Scientist: The target is a carrier domain-containing protein from Streptomycetaceae: MSVAFNLLMQILMETFGLPKRNLHPDATFAELEMDSLSLTELSVLIEEHTGLQMSPFRVKITLTEAADLVDDAADEYLDRMAAAEQEQQRVATARARA

The starting nanobody, numbered sequentially along its chain, is: QVQLVESGGGLVQPGGSLRLSCVASGFTSFLFAVSDMGWFRQAPGKEREGLSRIAGGSSGTTSYSDSVKGRFTISRDNAKNTVYLQMNSLKPEDTAVYYCARASGPGLGVDGFNYWGQGTQVTVSS

Here is the predicted structure of the unmutated complex.
């Protein structure tokens, strides 16, 4: 199980009080009876734990799909941080040579 | 503010051992834990060479280049945002600057890594 999936499990159990037996990879948020307000709160909690700003999940996606979206957001965030660092180094090198 | 900082380099005799550390400063624990990490080296006048990779997530799968397989061991401690390289049976040809890096793609090639530390010098000489 991925780090993101384990984080989702933790939040759903600890904050939303969902029983562990309901939290399997193929469960959807609709099947867990979560609504748009609950999913908005989940996105805030994910941001608190990860630093990632995420759109609220749709009710029809599975826990596995949600975990994949968190992993994708992490990769995208770190790729942007790397690109910003490379641009700063390029600018600093250009200034030193001018 | 996000940076990779290597330490533990130095001078060692052939046949000796060193343990390198790389701290991922400014990463949240989650962002470090999901990141594949690797070790590279670059000797003077040579291209940067991939040595080892450790997967993020629960897998923790490791891979090694043929040049270091059996002598070097990569590991990580996610609680400390740190990746390690244990180097045993060191040879003069292991002399290089060693770099920690975060992967952006597959493999041990430089193109598969997009975030780099500043490096630590390892010198193997009698």
């Amino acid at each position: 199980m991925s780090v993101a999936f384990n984080l989702l499990m933790q939040i759903l159990m600890e904050t939303f009080g969902l029983p562990k037996r309901n939290l399997h990879p193929d469960a959807t948020f609709a099947e867990l009876e979560m609504d748009s307000l609950s999913l908005t709160e989940l996105s805030v909690l994910i941001e608190e734990h990860t630093g990632l700003q995420m759109s609220p999940f749709r009710v029809k996606i599975t826990l596995t799909e949600a975990a994949d979206l968190v992993d994708d957001a992490a990769d995208e965030y770190l790729d942007r941080m790397a690109a910003a660092e490379q641009e700063q180094q390029r600018v600093a090198t250009a200034r030193a040579r001018a | 503010q996000v940076q990779l900082v290597e330490s533990g380099g130095g001078l060692v005799q052939p046949g000796g051992s060193l343990r390198l550390s790389c701290v991922a400063s400014g990463f949240t624990s989650f962002l470090f834990a999901v990141s594949d990490m690797g070790w590279f080296r670059q000797a003077p006048g040579k291209e940067r060479e991939g040595l080892s990779r450790i997967a993020g997530g629960s897998s923790g799968t490791t891979s090694y280049s043929d040049s270091v397989k059996g002598r070097f061991t990569i590991s990580r401690d996610n609680a400390k945002n740190t990746v390690y390289l244990q180097m045993n049976s060191l040879k003069p040809e292991d002399t290089a600057v060693y770099y920690c890096a975060r992967a952006s793609g597959p493999g041990l090639g430089v193109d598969g890594f997009n975030y780099w530390g500043q490096g630590t010098q390892v010198t193997v000489s009698s």

Colleague: All structures and binding changes here are computed predictions, not laboratory measurements.

Scientist: Imagine the binder with Ser58 to Asp in CDR2 and Ser104 to Arg in CDR3. The serines only graze target Met1 and Asp79, respectively. How would affinity compare?

Colleague: Predicted affinity is higher, and this mutant becomes the baseline. Arg104 forms salt bridges with target Asp75 and Asp79, while Asp58 stays peripheral. Matching that acidic helix probably helps, though the substitutions aren't tested separately.

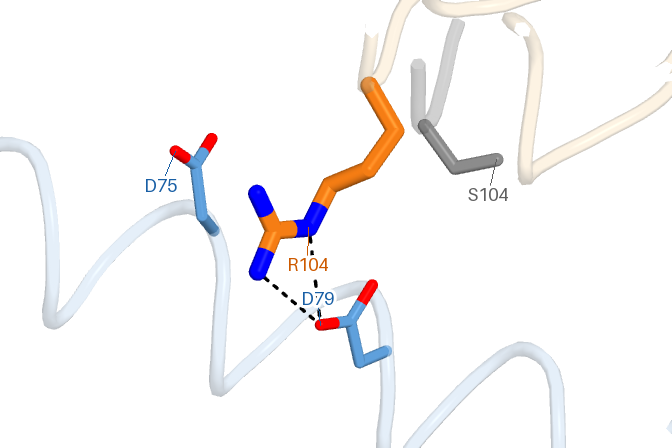
Binder Ser104 to Arg, with the old side chain gray, the new one orange, and target Asp75 and Asp79 blue. In every panel, a dashed line is a polar contact in that particular model; the description keeps to bonds found in a majority of the models.

Scientist: Are Phe30 to Leu and Gly57 to Asn harmful or helpful? In CDR1, Phe30 nestles among target Val3, Ala4, Leu7, Thr50, Leu52 and Val70; in CDR2, Gly57 brushes Val3.

Colleague: Very harmful, by the prediction. No reliable bound arrangement emerges. Leucine may be too small for that largely hydrophobic patch, but losing glycine's flexibility could also matter.

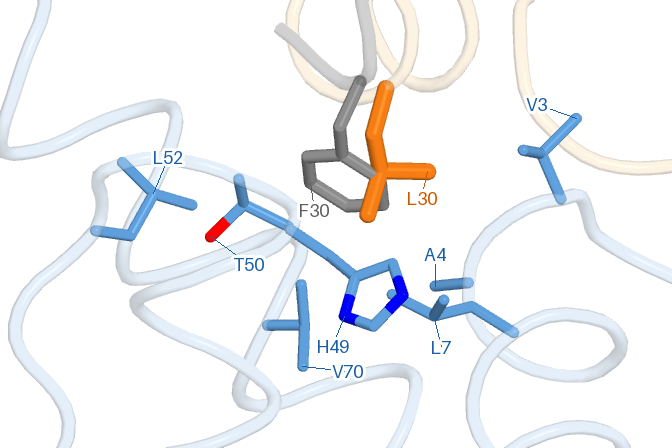
Binder Phe30 to Leu, near target Val3, Leu7 and Val70.

Scientist: How would the binder fare with Thr28 to Leu and Leu31 to Tyr in CDR1? Thr28 hydrogen-bonds to target Thr50's backbone, and Leu31 rests against target Ala74, Tyr77 and Leu78.

Colleague: It is predicted to fare far worse than the baseline, and its placement is uncertain. Leucine lacks threonine's hydrogen-bonding hydroxyl, and tyrosine may crowd the helix.

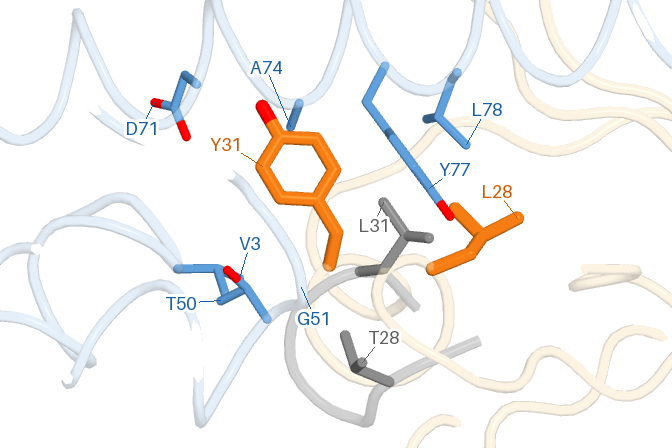
Binder Thr28 to Leu and Leu31 to Tyr, near target Thr50, Tyr77 and Leu78.

Scientist: Picture Ala103 to Val and Arg104 to Thr in CDR3. Ala103 has no lasting contact, while Arg104 pairs with both target aspartates. What happens to affinity?

Colleague: Computed affinity is roughly unchanged, so the baseline stays. Thr104 loses both salt bridges, and Val103 makes no steady contact. The contacts don't explain why this costs so little.

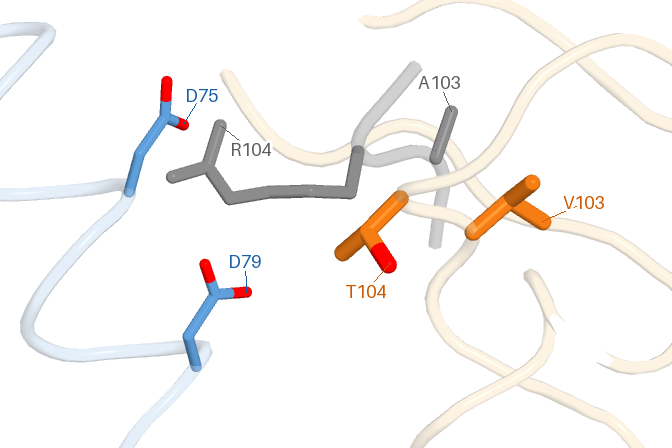
Binder Ala103 to Val and Arg104 to Thr, with target Asp75 and Asp79.

Scientist: Do Thr28 to Gln and Tyr115 to Asp help or hurt? Thr28 has its backbone bond, and CDR3's Tyr115 lies against target Met81 and Ala82.

Colleague: They hurt badly in the model. Gln28 touches target Thr50 without the bond, Asp115 approaches target Glu85, and binder Arg102 and Arg104 lose their bridges to Asp75. Charge repulsion and the lost bonds may all contribute.

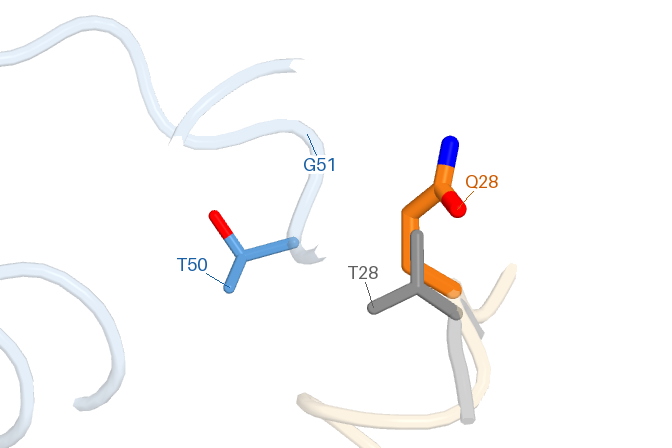
Binder Thr28 to Gln, near target Thr50 and Gly51.

Scientist: Were it to carry Thr28 to Arg and Asn114 to Val, how would it do? Thr28 hydrogen-bonds to target Thr50, and CDR3's Asn114 to target Asp79.

Colleague: Likely worse than the baseline. Arg28 bonds to target Glu48's backbone instead, and Val114 cannot hydrogen-bond to Asp79. The new bond may not make up for the original pair.

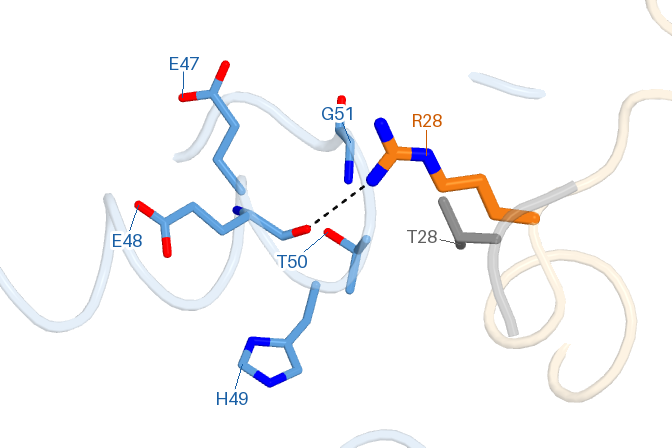
Binder Thr28 to Arg, near target Glu48 and Thr50.

Scientist: Suppose the substitutions are Ser35 to Asn and Asn114 to Glu. CDR1's Ser35 skims target Leu78, and Asn114 bonds to Asp79. Where does affinity go?

Colleague: Lower, according to the prediction. Asn35 still only skims Leu78, while Glu114 puts negative charge beside target Asp79, and binder Arg104 sits less snugly on the aspartates. Repulsion is a plausible cause.

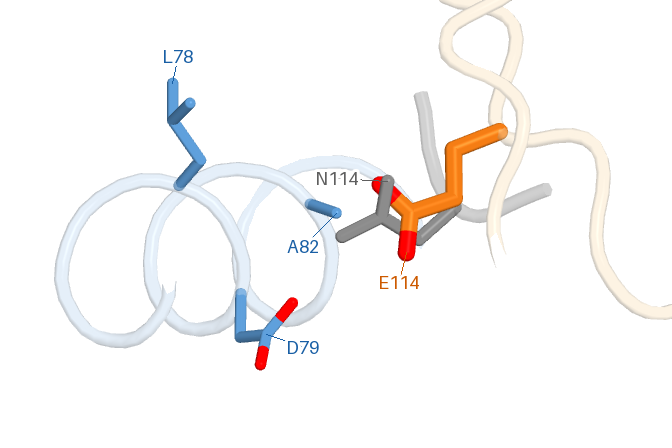
Binder Asn114 to Glu, near target Asp79 and Ala82, with the old binder overlaid on the new pose.

Scientist: Is Val34 to Gly with Asn114 to Asp helpful or harmful? CDR1's Val34 leans on target Val3, and Asn114 has that same hydrogen bond.

Colleague: Strongly harmful, the model suggests. Gly34 hardly reaches Val3, and Asp114 sits near the like-charged target Asp79. Lost hydrophobic contact and repulsion probably combine.

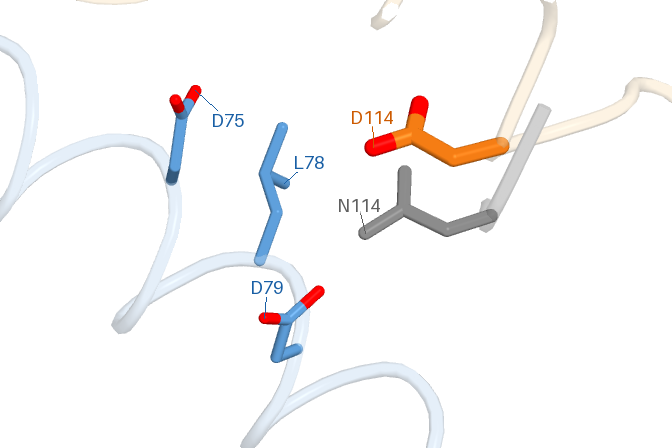
Binder Asn114 to Asp, near target Asp75, Leu78 and Asp79.

Scientist: How would a mutant with Val34 to Ile and Phe113 to Glu fare? Val34 touches target Val3; CDR3's Phe113 has no steady partner.

Colleague: It is predicted to do better, and becomes the baseline. Ile34 reaches target Ala74 as well as Val3, and binder Arg102 gains a bridge to Asp79. Glu113 makes no lasting contact, so fuller packing by isoleucine is a plausible reason, though either substitution could contribute.

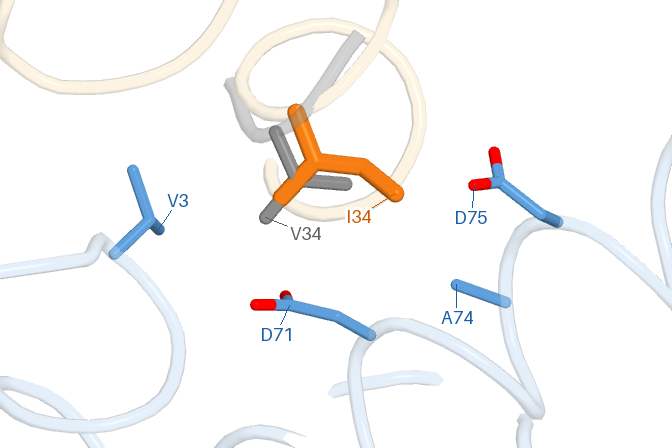
Binder Val34 to Ile, near target Val3 and Ala74.

Scientist: Consider Thr28 to Val and Phe30 to Met. Thr28 now just brushes target Thr50, while Phe30 contacts Val3, Ala4, Leu7, Thr50 and Val70. How does affinity compare?

Colleague: Expected affinity is far lower, with no dependable binding geometry. Flexible methionine may be a poor stand-in for a flat ring, and valine removes the hydroxyl at position 28.

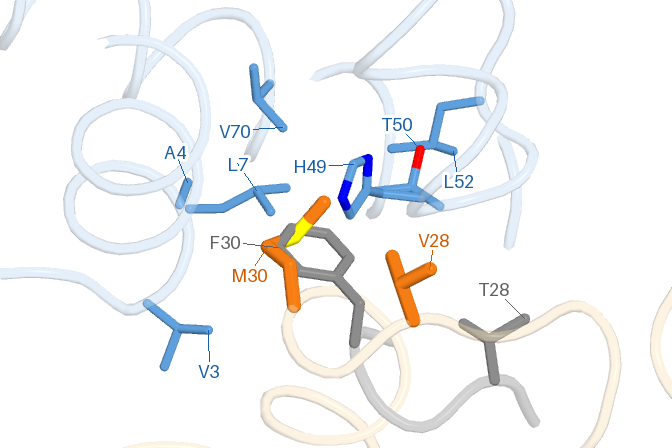
Binder Thr28 to Val and Phe30 to Met, near target Val3, Thr50 and Val70.

Scientist: Would Ala103 to Val and Tyr115 to Ile hurt or help? Ala103 still lacks a partner; Tyr115 lies against target Leu78 and Ala82 and hydrogen-bonds to their backbones.

Colleague: They help in the prediction, and both join the baseline. Ile115 keeps the packing without those bonds, and the binder's framework Val2 meets target Met81. A compact hydrophobic side chain may suit this helix face, though Val103, still without steady contact, could act indirectly.

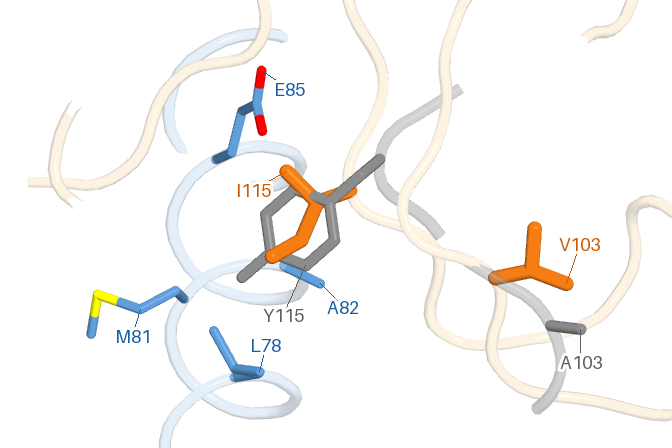
Binder Ala103 to Val and Tyr115 to Ile, with target Leu78, Met81 and Ala82.

Scientist: With Gly109 to Tyr and Asn114 to His in CDR3, how would it perform? Gly109 has no regular contact, and Asn114 now only grazes target Ala82 and Gln86.

Colleague: Likely on par with the baseline, which stays. Tyr109 finds no partner and His114 grazes the same residues, so the interface probably changes little.

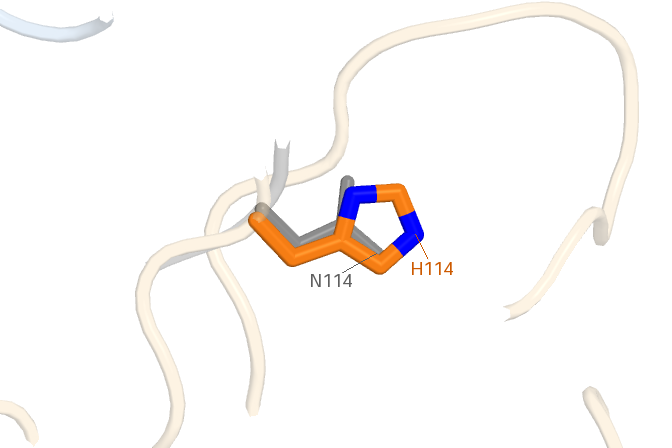
Binder Asn114 to His, with no target residue close enough to draw.

Scientist: Imagine Phe30 to Ile and Asp58 to His. Phe30 sits against target Val3, Ala4, Thr50 and Val70, and Asp58 lightly touches Met1 and Val3. What of affinity?

Colleague: Modelled affinity drops sharply, and the binder cannot be placed reliably. Every mutant replacing Phe30 behaves this way, suggesting that its aromatic shape matters, although each carries a second substitution.

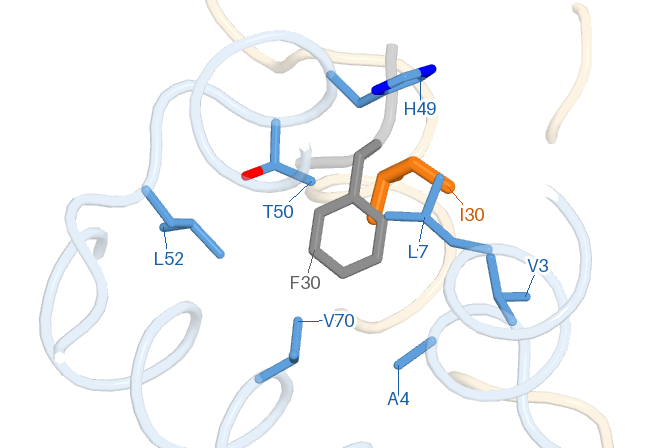
Binder Phe30 to Ile, near target Val3, Ala4, Thr50 and Val70.

Scientist: Are Arg104 to Ser and Glu113 to Thr harmful or helpful? Arg104 bridges target Asp75 and Asp79; Glu113 skirts Asp79, Ala82, Ala83 and Gln86.

Colleague: Harmful, going by the model. Neither new residue keeps a steady contact. The lost salt bridges may matter, but the earlier Thr104 mutant tolerates their loss, so the surrounding sequence or position 113 may share responsibility.

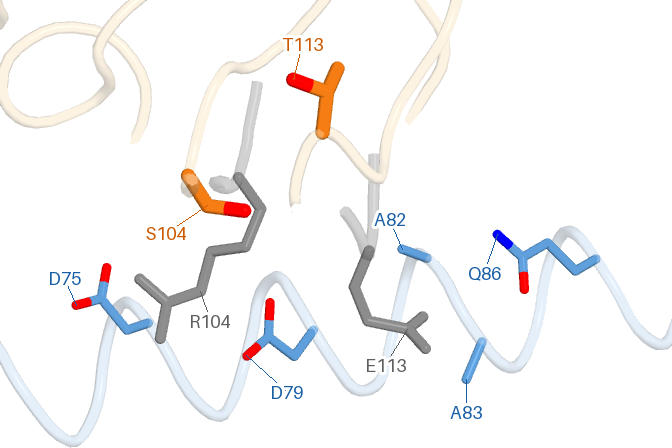
Binder Arg104 to Ser and Glu113 to Thr, with target Asp75, Asp79 and Gln86.

Scientist: How would it fare carrying Ser35 to Arg and Arg102 to Leu? Ser35 grazes target Leu78, while CDR3's Arg102 rests on Leu78 and bridges Asp75 and Asp79.

Colleague: Far worse, the prediction says. Arg35 gains contact with Leu78, but Leu102 cannot form salt bridges, and binder Arg104 also lets go of Asp75. The lost charge pairing probably outweighs the added packing.

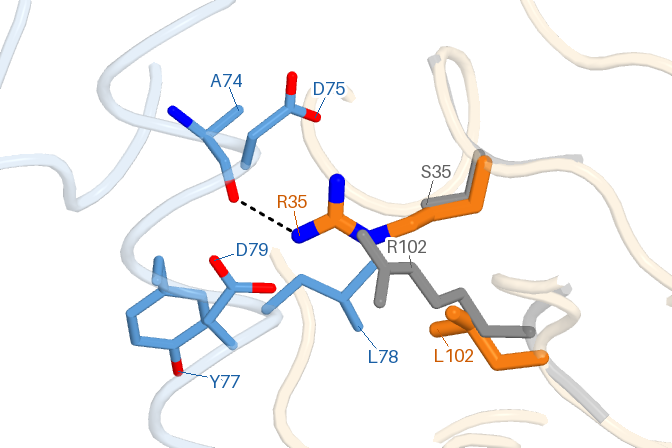
Binder Ser35 to Arg and Arg102 to Leu, near target Asp75, Leu78 and Asp79.

Scientist: Take Ile34 to Leu and Arg102 to Asn. Ile34 touches target Val3, and Arg102 holds Leu78 and both aspartates. How would affinity compare?

Colleague: Predicted affinity is much lower. Leu34 still touches Val3, but Asn102 has no stable contact, and binder Leu31 loses target Leu78. Removing arginine's charge and reach seems the likelier cause.

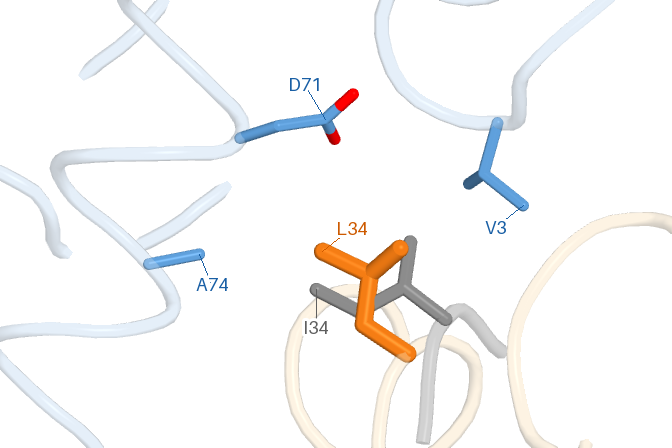
Binder Ile34 to Leu, near target Val3 and Ala74.

Scientist: Which design is best overall?

Colleague: The one combining Val34 to Ile, Ser58 to Asp, Ala103 to Val, Ser104 to Arg, Phe113 to Glu and Tyr115 to Ile: QVQLVESGGGLVQPGGSLRLSCVASGFTSFLFAISDMGWFRQAPGKEREGLSRIAGGDSGTTSYSDSVKGRFTISRDNAKNTVYLQMNSLKPEDTAVYYCARVRGPGLGVDGENIWGQGTQVTVSS

It is predicted to bind far better than the starting nanobody, with moderate confidence in the modelled interface.

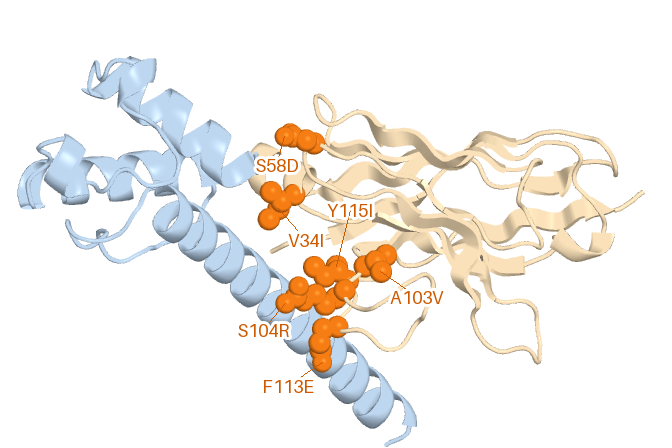
The final complex, with the target pale blue, the binder pale orange and the substituted side chains as orange spheres.

Scientist: What does this target want from a binder?

Colleague: The predictions favor hydrophobic packing from CDR1 and positive charge from CDR3. In CDR1, that means aromatic Phe30 against target Val3, Ala4, Thr50 and Val70, Phe27 and Leu31 against Leu78, and branched Ile34 against Val3, with small, polar Thr28 bonding to Thr50's backbone. In CDR3, arginines at 102 and 104 pair with target Asp75 and Asp79, the case being stronger for 102, and hydrophobic Ile115 covers Leu78 and Ala82.

Because the substitutions come in pairs, individual effects remain inferences. Still, the predictions argue against replacing binder Thr28, Phe30 or Arg102, removing the side chain at 34, or putting acidic residues at 114 or 115, beside the target's own negative charges.